Shaping a minibinder against a Flavobacteriales peptidase

The starting design is a 94-residue helical minibinder that rests mainly through helix 4, with help from helix 1, on its target, a peptidase from a Flavobacteriales bacterium. All structures and binding outcomes here are computed, not measured.

Target sequence: MTSIVLSLILMTTNLLHVGQVAEYYFSLHEDQLQMKFVIEKDELFNFEFEGDCNFQKTTSLCLANYIKSNSTVKMNGEKINFDLGDSYTDHGHLILYFKAELKNVEIQSISIQNQCFFEFDSDYKNRIILDLDKFHKSYLLTKGKDSIHLK

Starting binder: NYLRRKAEHKQLMDKLEEHYKELKESDLSLEEMKQEVVKFKNENFFDPELRDVMNEFLEELKGAKTIKEFKYLFRKFMNDLAEKMREQEKRDLQ

Predicted complex (target, then binder):
Amino acid sequence: MTSIVLSLILMTTNLLHVGQVAEYYFSLHEDQLQMKFVIEKDELFNFEFEGDCNFQKTTSLCLANYIKSNSTVKMNGEKINFDLGDSYTDHGHLILYFKAELKNVEIQSISIQNQCFFEFDSDYKNRIILDLDKFHKSYLLTKGKDSIHLK
Amino acid sequence: NYLRRKAEHKQLMDKLEEHYKELKESDLSLEEMKQEVVKFKNENFFDPELRDVMNEFLEELKGAKTIKEFKYLFRKFMNDLAEKMREQEKRDLQ
């Protein structure tokens, strides 16, 4: 009867949410820097964000402000200031599109520090996916290694 | 009409957010918090579609055993309610 017990265990583990990672896709789109943020929507209900946030607005605006406050992106040594663009839900994921102006330069260096969600889950992971000029790799940031510096 | 409904939705969401804040800051037990939510429903939820969202929340609350679970479900409920409100508002514009 181990097969029946194993099946029941698998059914219950399938009810566990599998998120512990948020994804940050960086690309150039129409002469703007774009960061596409992707997280499982149900993961957000584990996080008690500070502030007076209306949930009609909070899923996108508070999260966007939280991300901007808990991460730093520099390109060619200059801090990038992202603004939230579109947001929507797709197949259970919340997707936020951030955009920023790049001054007419090739990207020659990138520094990212990302401390998002570690105060809620110390095992949380932030995956950085780069598709920028000469930078075409992904990196996994954790509480123990929350930064990358690339040239 | 769209403007009237949008104002009613904002008023209800504001009351709900204040209710949640009061529950979080209270010395109430988990079961007392659940009773306060039932009371809030009876006093504030009259629209059938919104009441359905609240009733689903109350069903989920029956299984909550910790304050952490209560908070999770409450945040999920506020999100689900806001989604339903946006659906109603979108229908009013059409």

Binder residues Y72, R75, K76 and N79 gather around the target's F45, an aromatic residue in a helix. The binder's K24, K71 and R75 form salt bridges with target E48 in the adjoining loop. At the edges, binder E17 lies against target N54, and binder E83 pairs with target K41.

Each candidate is built on the best design so far, called the reference, and compared with it. Residues belong to the binder unless marked as the target's.

1. Does Y72->R/N79->S/R86->E make the binder–target association less stable? No, predicted stability is about the same. R72 and S79 both stay against target F45, and they hydrogen-bond to target N46 and K41, respectively. Position 86 gives up a faint contact with target Q56, and R75 loses its salt bridge to target E48. The gains and losses may cancel, and the starting design remains the reference.

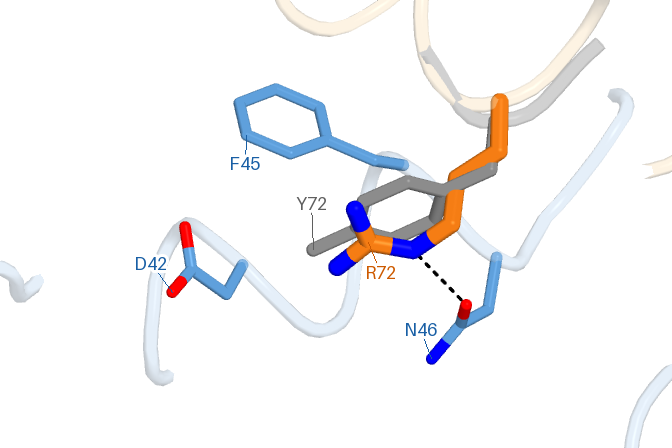
Y72->R beside target D42, F45 and N46, with the old side chain in gray, the new one in orange and target residues in blue. Dashes in these pictures mark polar contacts in a single prediction; some don't hold up in repeat predictions, and the text doesn't count them.

2. Is R75->Y/N79->K/R86->K deleterious to binding of the target? Yes, it is predicted to be highly deleterious. No reliable bound arrangement emerges, so only the old contacts offer clues. R75 lies against target F45, hydrogen-bonds to its backbone and pairs with target E48, a charge pairing that tyrosine cannot supply. K79 might also be repelled by target K41. Neither effect is isolated, and the swaps are dropped.

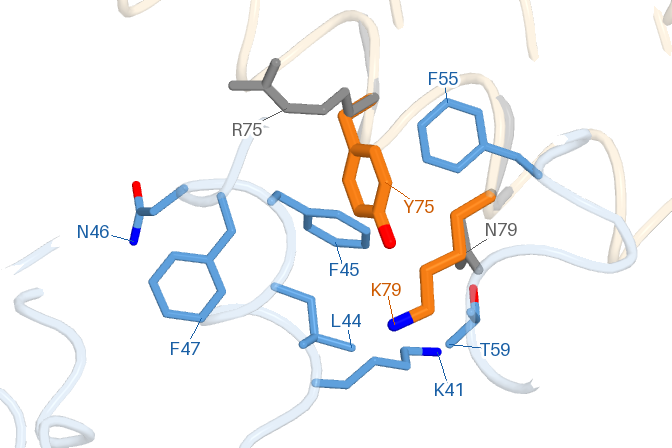
R75->Y/N79->K overlaid on the reference pose, with target K41, L44, F45, N46, F47, F55 and T59.

3. Is K24->H/Y72->I/E89->T likely to be harmful to binding? Yes, the prediction is for severe harm. The binder cannot be placed with confidence. Histidine, being mostly uncharged, would probably give up the salt bridge from K24 to target E48, while isoleucine lacks the broad ring that Y72 sets against target F45 and N46. E89 has no lasting contact to lose. The blame cannot be divided, and the reference stands.

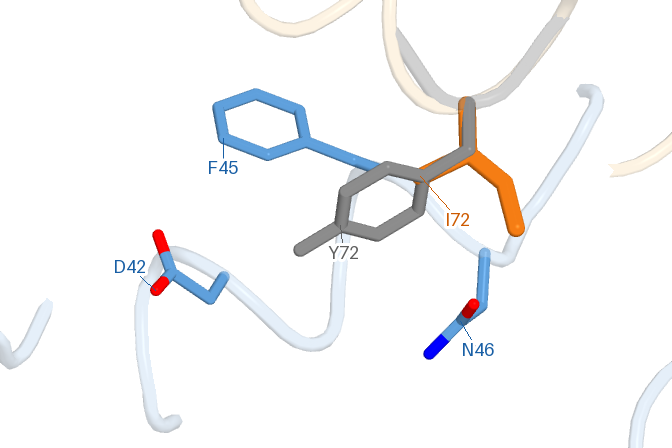
Y72->I overlaid on the reference pose, with target D42, F45 and N46.

4. Does A82->Y compromise recognition of the target? No, modelled recognition is essentially unaffected. Alanine only grazes target Q56, whereas tyrosine lies against target Q56 and K57 and hydrogen-bonds to the latter's backbone. The added contacts bring no clear benefit, for reasons the structure leaves open, so the swap is not kept.

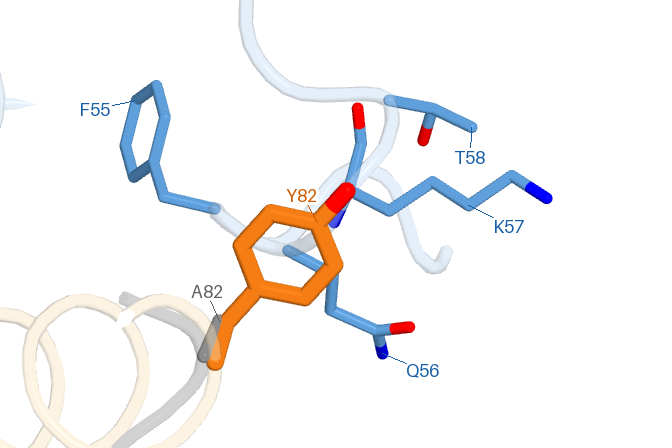
A82->Y beside target F55, Q56, K57 and T58.

5. Which word fits the N79->Y candidate's predicted binding: stronger or weaker? Stronger. Asparagine rests only on target F45, but tyrosine spans target K41, F45 and T59 and hydrogen-bonds to target T89 in a strand. Elsewhere, K10, M13 and R75 gain contacts with target Q56, F55 and F47, respectively, while K71 and E83 lose their salt bridges. The ring seems to fill space that asparagine leaves open. This candidate becomes the reference.

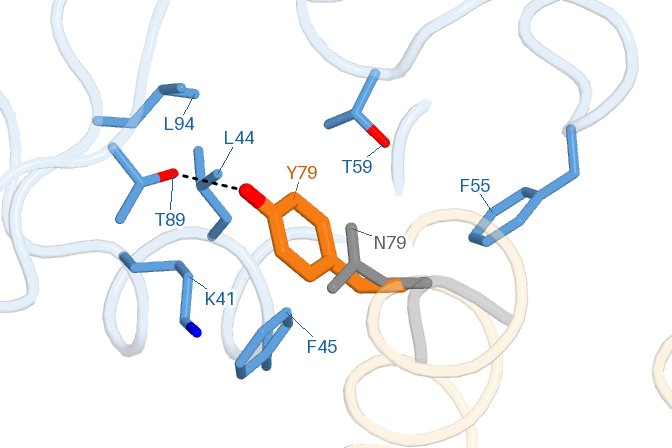
N79->Y among target K41, L44, F45, F55, T59, T89 and L94.

6. Does Q11->A/M13->G/E69->D make the association less stable? No, it is predicted to become more stable. Positions 11 and 69 make no lasting contact before or after. Glycine at 13 largely lets go of target F55, which L16 now meets. D14 and E17 come close to the like-charged target D52, and K10, E17 and R75 lose contacts with the target's loops. These changes do not explain the gain. All three swaps enter the reference.

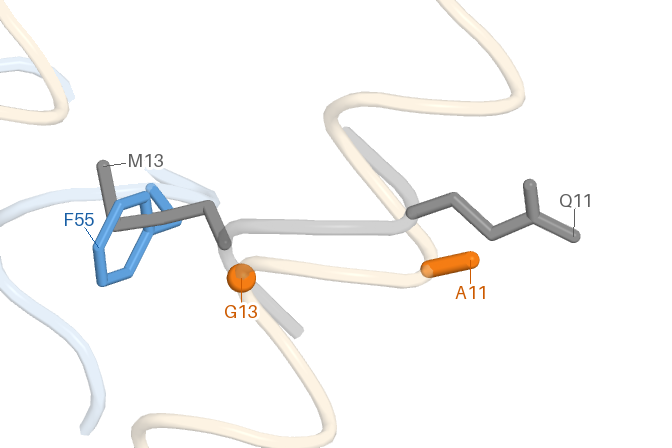
M13->G/Q11->A, shown with target F55.

7. Is M78->L/Y79->Q/R86->K deleterious to binding? Yes, strongly so in the prediction, which finds no dependable placement. In the reference, M78 touches target N54 and F55, Y79 covers target K41, F45 and T59, and R86 hydrogen-bonds to the backbone of target N54. Losing the ring at 79 is a plausible cause, given its earlier benefit, but the other swaps may contribute. None is retained.

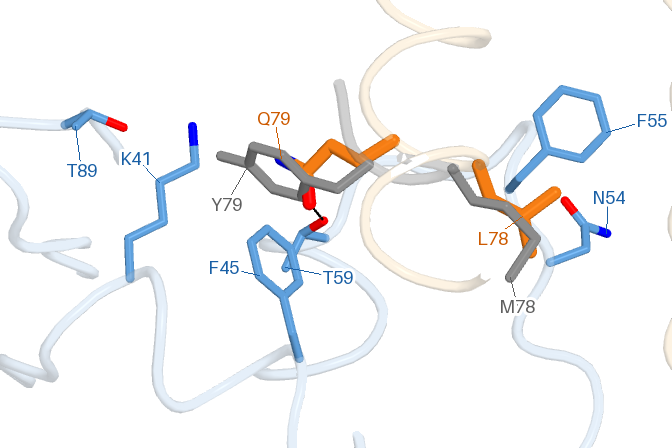
Y79->Q/M78->L with target K41, F45, N54, F55, T59 and T89.

8. Is M85->Y likely to harm binding? Yes, it is predicted to be harmful. Methionine nestles against target F55, whereas tyrosine only brushes target Q56. The binder shifts, and L16 also leaves target F55. A new salt bridge from D14 to target K57 apparently does not compensate. The rigid ring may fit poorly where a flexible chain can adapt, and M85 stays.

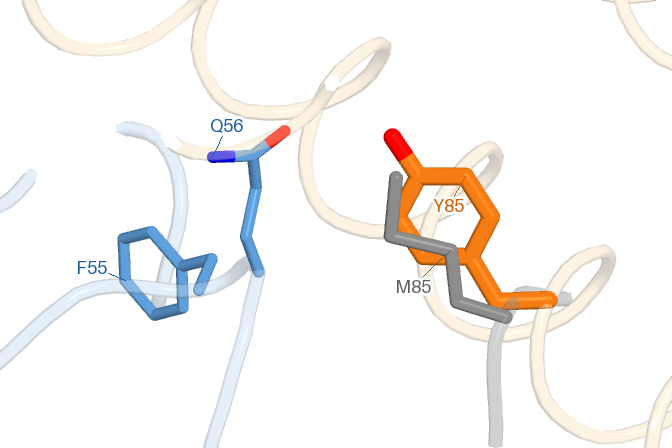
M85->Y beside target F55 and Q56.

9. Does N42->E/A82->Y/E83->Q compromise recognition of the target? No, predicted recognition improves. The binder shifts, and position 82 trades target N54 and F55 for target Q56 and K57. R75 and M78 also reach target Q56, E17 hydrogen-bonds to target N54, and D14 and E17 no longer crowd target D52. Positions 42 and 83 have no persistent contact either way. Since A82->Y alone is neutral in the starting design, the gain may depend on its companions or on the swaps kept since then. This is the new reference.

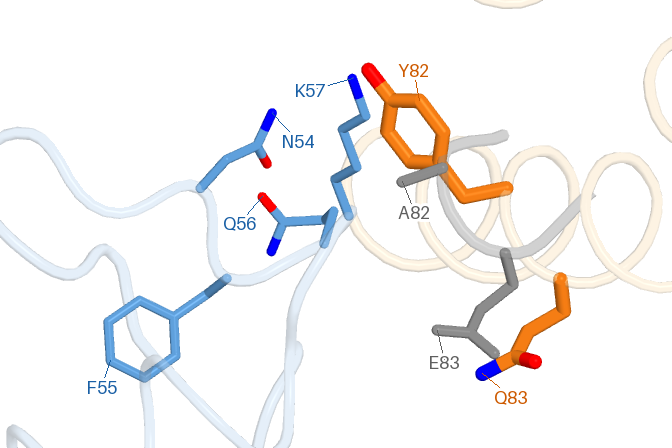
A82->Y/E83->Q with target N54, F55, Q56 and K57.

10. Is the E17->Y candidate expected to bind more strongly or more weakly? Far more weakly. Glutamate's hydrogen bond to target N54 gives way to a ring that lies on target D52 and F55 and bonds to the backbone of target G51. The binder moves, and although Y79 regains its bond to target T89, R75 and M78 leave target Q56. The new contacts seem to cost a better overall fit, so E17 stays.

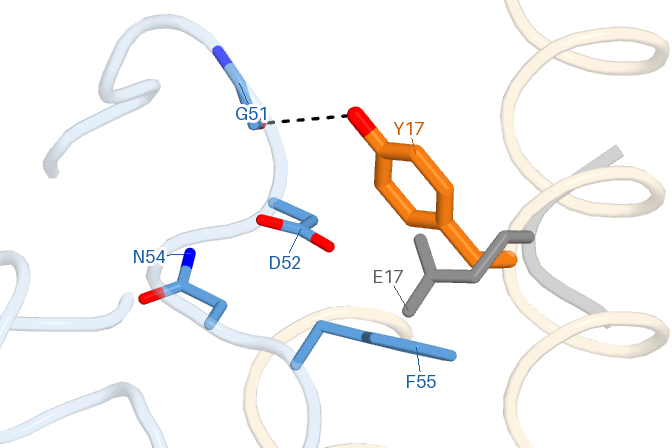
E17->Y beside target G51, D52, N54 and F55.

11. Does Y20->L/R75->Y/K76->V make the association less stable? Yes, the computed association is much less stable, with no trustworthy binding geometry. In the reference, Y20 hydrogen-bonds to target E48, R75 pairs with the same carboxylate, and R75 and K76 flank target F45. The swaps remove the hydroxyl at 20 and both positive charges, which probably undermines the hold on this patch. They are discarded together.

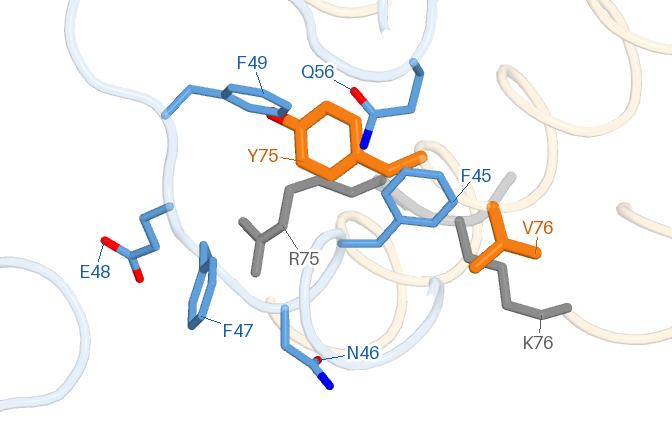
R75->Y/K76->V with target F45, N46, F47, E48, F49 and Q56.

12. Is K76->L/Y79->W/Y82->F deleterious to binding? Yes, the predicted loss is large, and the binder's position becomes uncertain. Tryptophan may be too bulky for the space Y79 occupies among target K41, F45, Q56 and T59. Leucine also replaces a long, charged neighbor of target F45, and phenylalanine removes a hydroxyl near target Q56 and K57. Keeping aromatic rings is not enough in this combination, and the reference is unchanged.

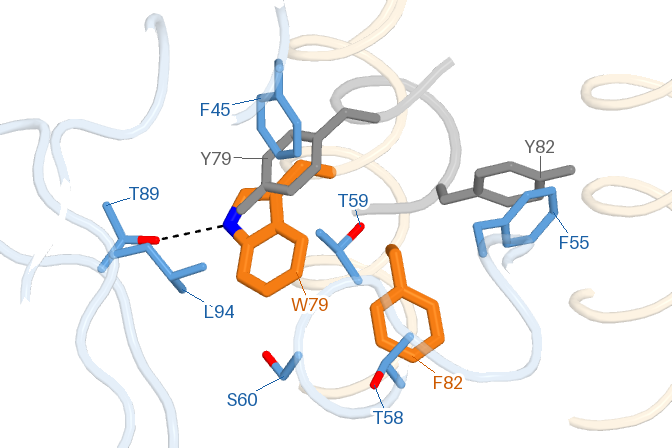
Y79->W/Y82->F with target F45, F55, T58, T59, S60, T89 and L94.

13. Is Y82->E likely to be harmful to binding? Yes, very harmful, as modelled. In place of the ring's contacts with target Q56 and K57, glutamate touches target F55 and T58 and hydrogen-bonds to target T59. The binder slides, taking R75 and M78 off target Q56 and breaking the bond from R86 to the backbone of target K57. This suggests that Y82 helps seat helix 4 against the loop, and it is kept.

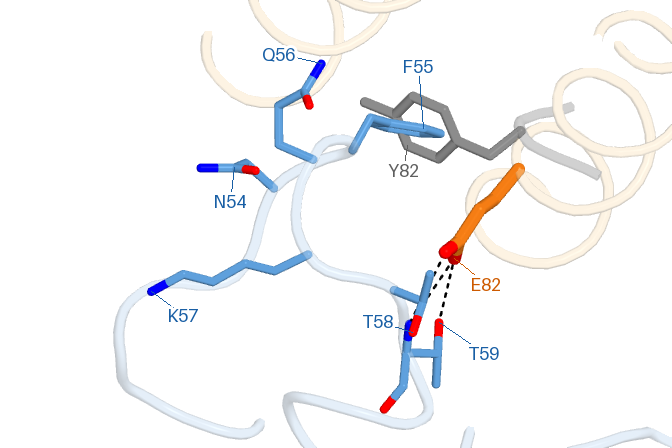
Y82->E beside target N54, F55, Q56, K57, T58 and T59.

14. Does Y20->D/K24->Y/Y79->D compromise recognition of the target? Yes, predicted recognition is badly compromised, and no convincing complex forms. Y20 and K24 both hold target E48, so the swaps would put a negative charge near that acid while removing a positive one. Aspartate at 79 also takes the ring away from target F45. Any of these could matter, and none goes forward.

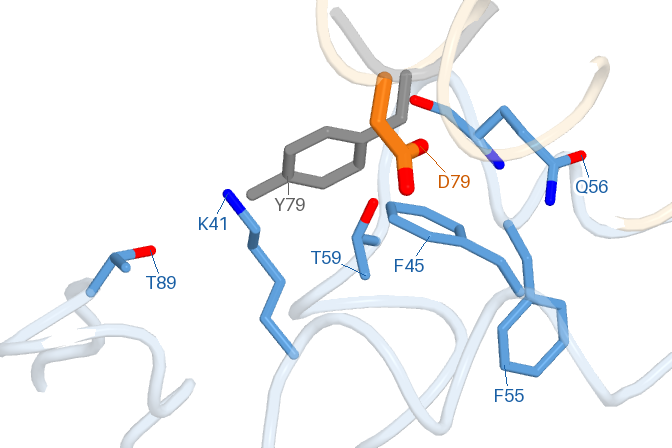
Y79->D overlaid on the reference pose, with target K41, F45, F55, Q56, T59 and T89.

15. Stronger or weaker: which describes predicted binding with E17->R? Much weaker. Arginine exchanges the hydrogen bond to target N54 for a salt bridge with target D52. As the binder shifts, R75 loses its packing against target E48 and Q56, and Y79 leaves target T59. As with tyrosine here, a new contact at the edge appears to disturb the center. The reference keeps E17.

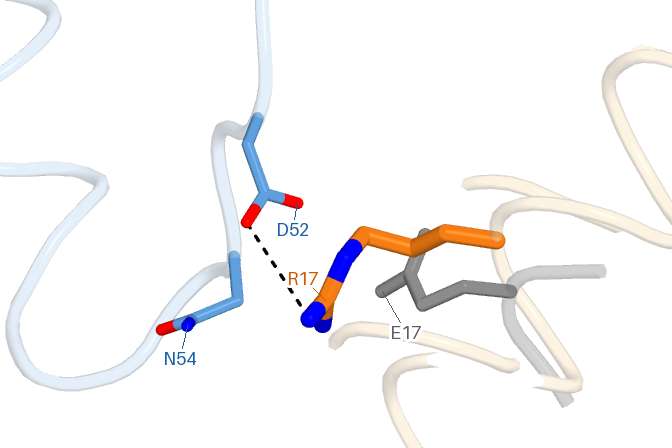
E17->R beside target D52 and N54.

16. Does Y72->L/Y79->Q/R86->W make the association less stable? Yes, far less stable by prediction, with no well-defined placement. Y72 and Y79 both set rings against target F45, while Y72 and R86 hydrogen-bond to the backbone at target D42 and K57, respectively. The replacements probably cannot reproduce that mix of packing and polar reach, though their separate effects are unknown. The swaps are dropped.

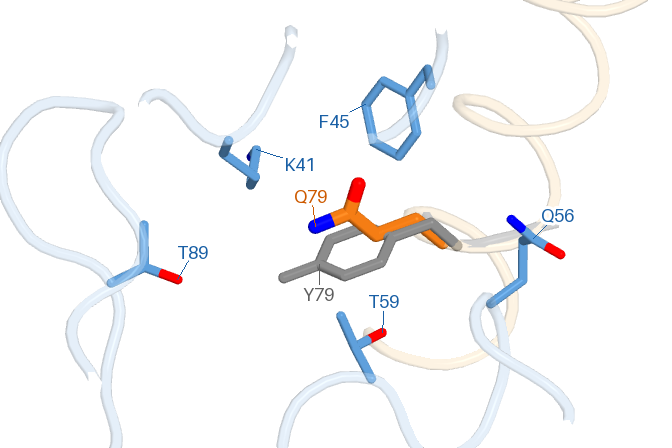
Y79->Q overlaid on the reference pose, with target K41, F45, Q56, T59 and T89.

The best design overall is candidate 9, which carries Q11->A/M13->G/N42->E/E69->D/N79->Y/A82->Y/E83->Q. It is predicted to bind far better than the starting design, and its interface is modelled with confidence.

Final binder: NYLRRKAEHKALGDKLEEHYKELKESDLSLEEMKQEVVKFKEENFFDPELRDVMNEFLEELKGAKTIKDFKYLFRKFMYDLYQKMREQEKRDLQ

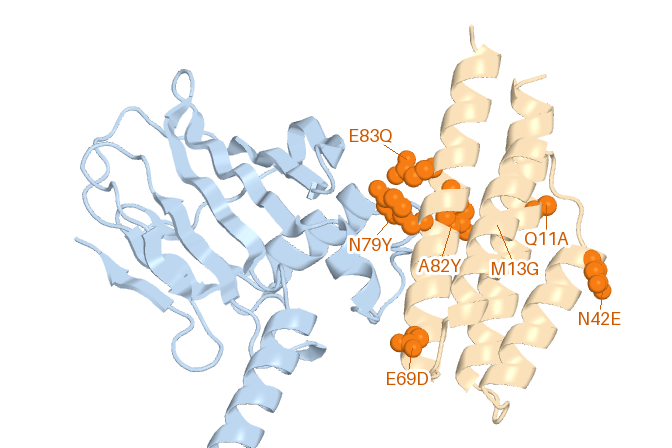
The whole final complex, with the target in pale blue, the binder in pale orange and side chains that differ from the start as orange spheres.

The predictions favor a binder that surrounds target F45 with rings and long side chains, here Y72, R75, K76 and Y79. Tyrosine at 79 has the clearest support, since it helps as a single swap. Target E48 appears to suit positive charges at 24 and 75 and a hydrogen-bond donor at 20, although these positions, like 72 and 76, are changed only in combinations. Along the target's loop from N54 to K57, the favored arrangement has glutamate at 17, methionine at 78, tyrosine at 82 and a backbone-binding arginine at 86.

The predictions argue against tyrosine or arginine at 17, glutamate at 82 and tyrosine at 85, and against combinations that replace R75 or Y79 or strip target E48 of its partners on helix 1. Above all, they favor keeping helix 4 seated on target F45, E48 and Q56 over gaining a hydrogen bond or salt bridge at the expense of that fit.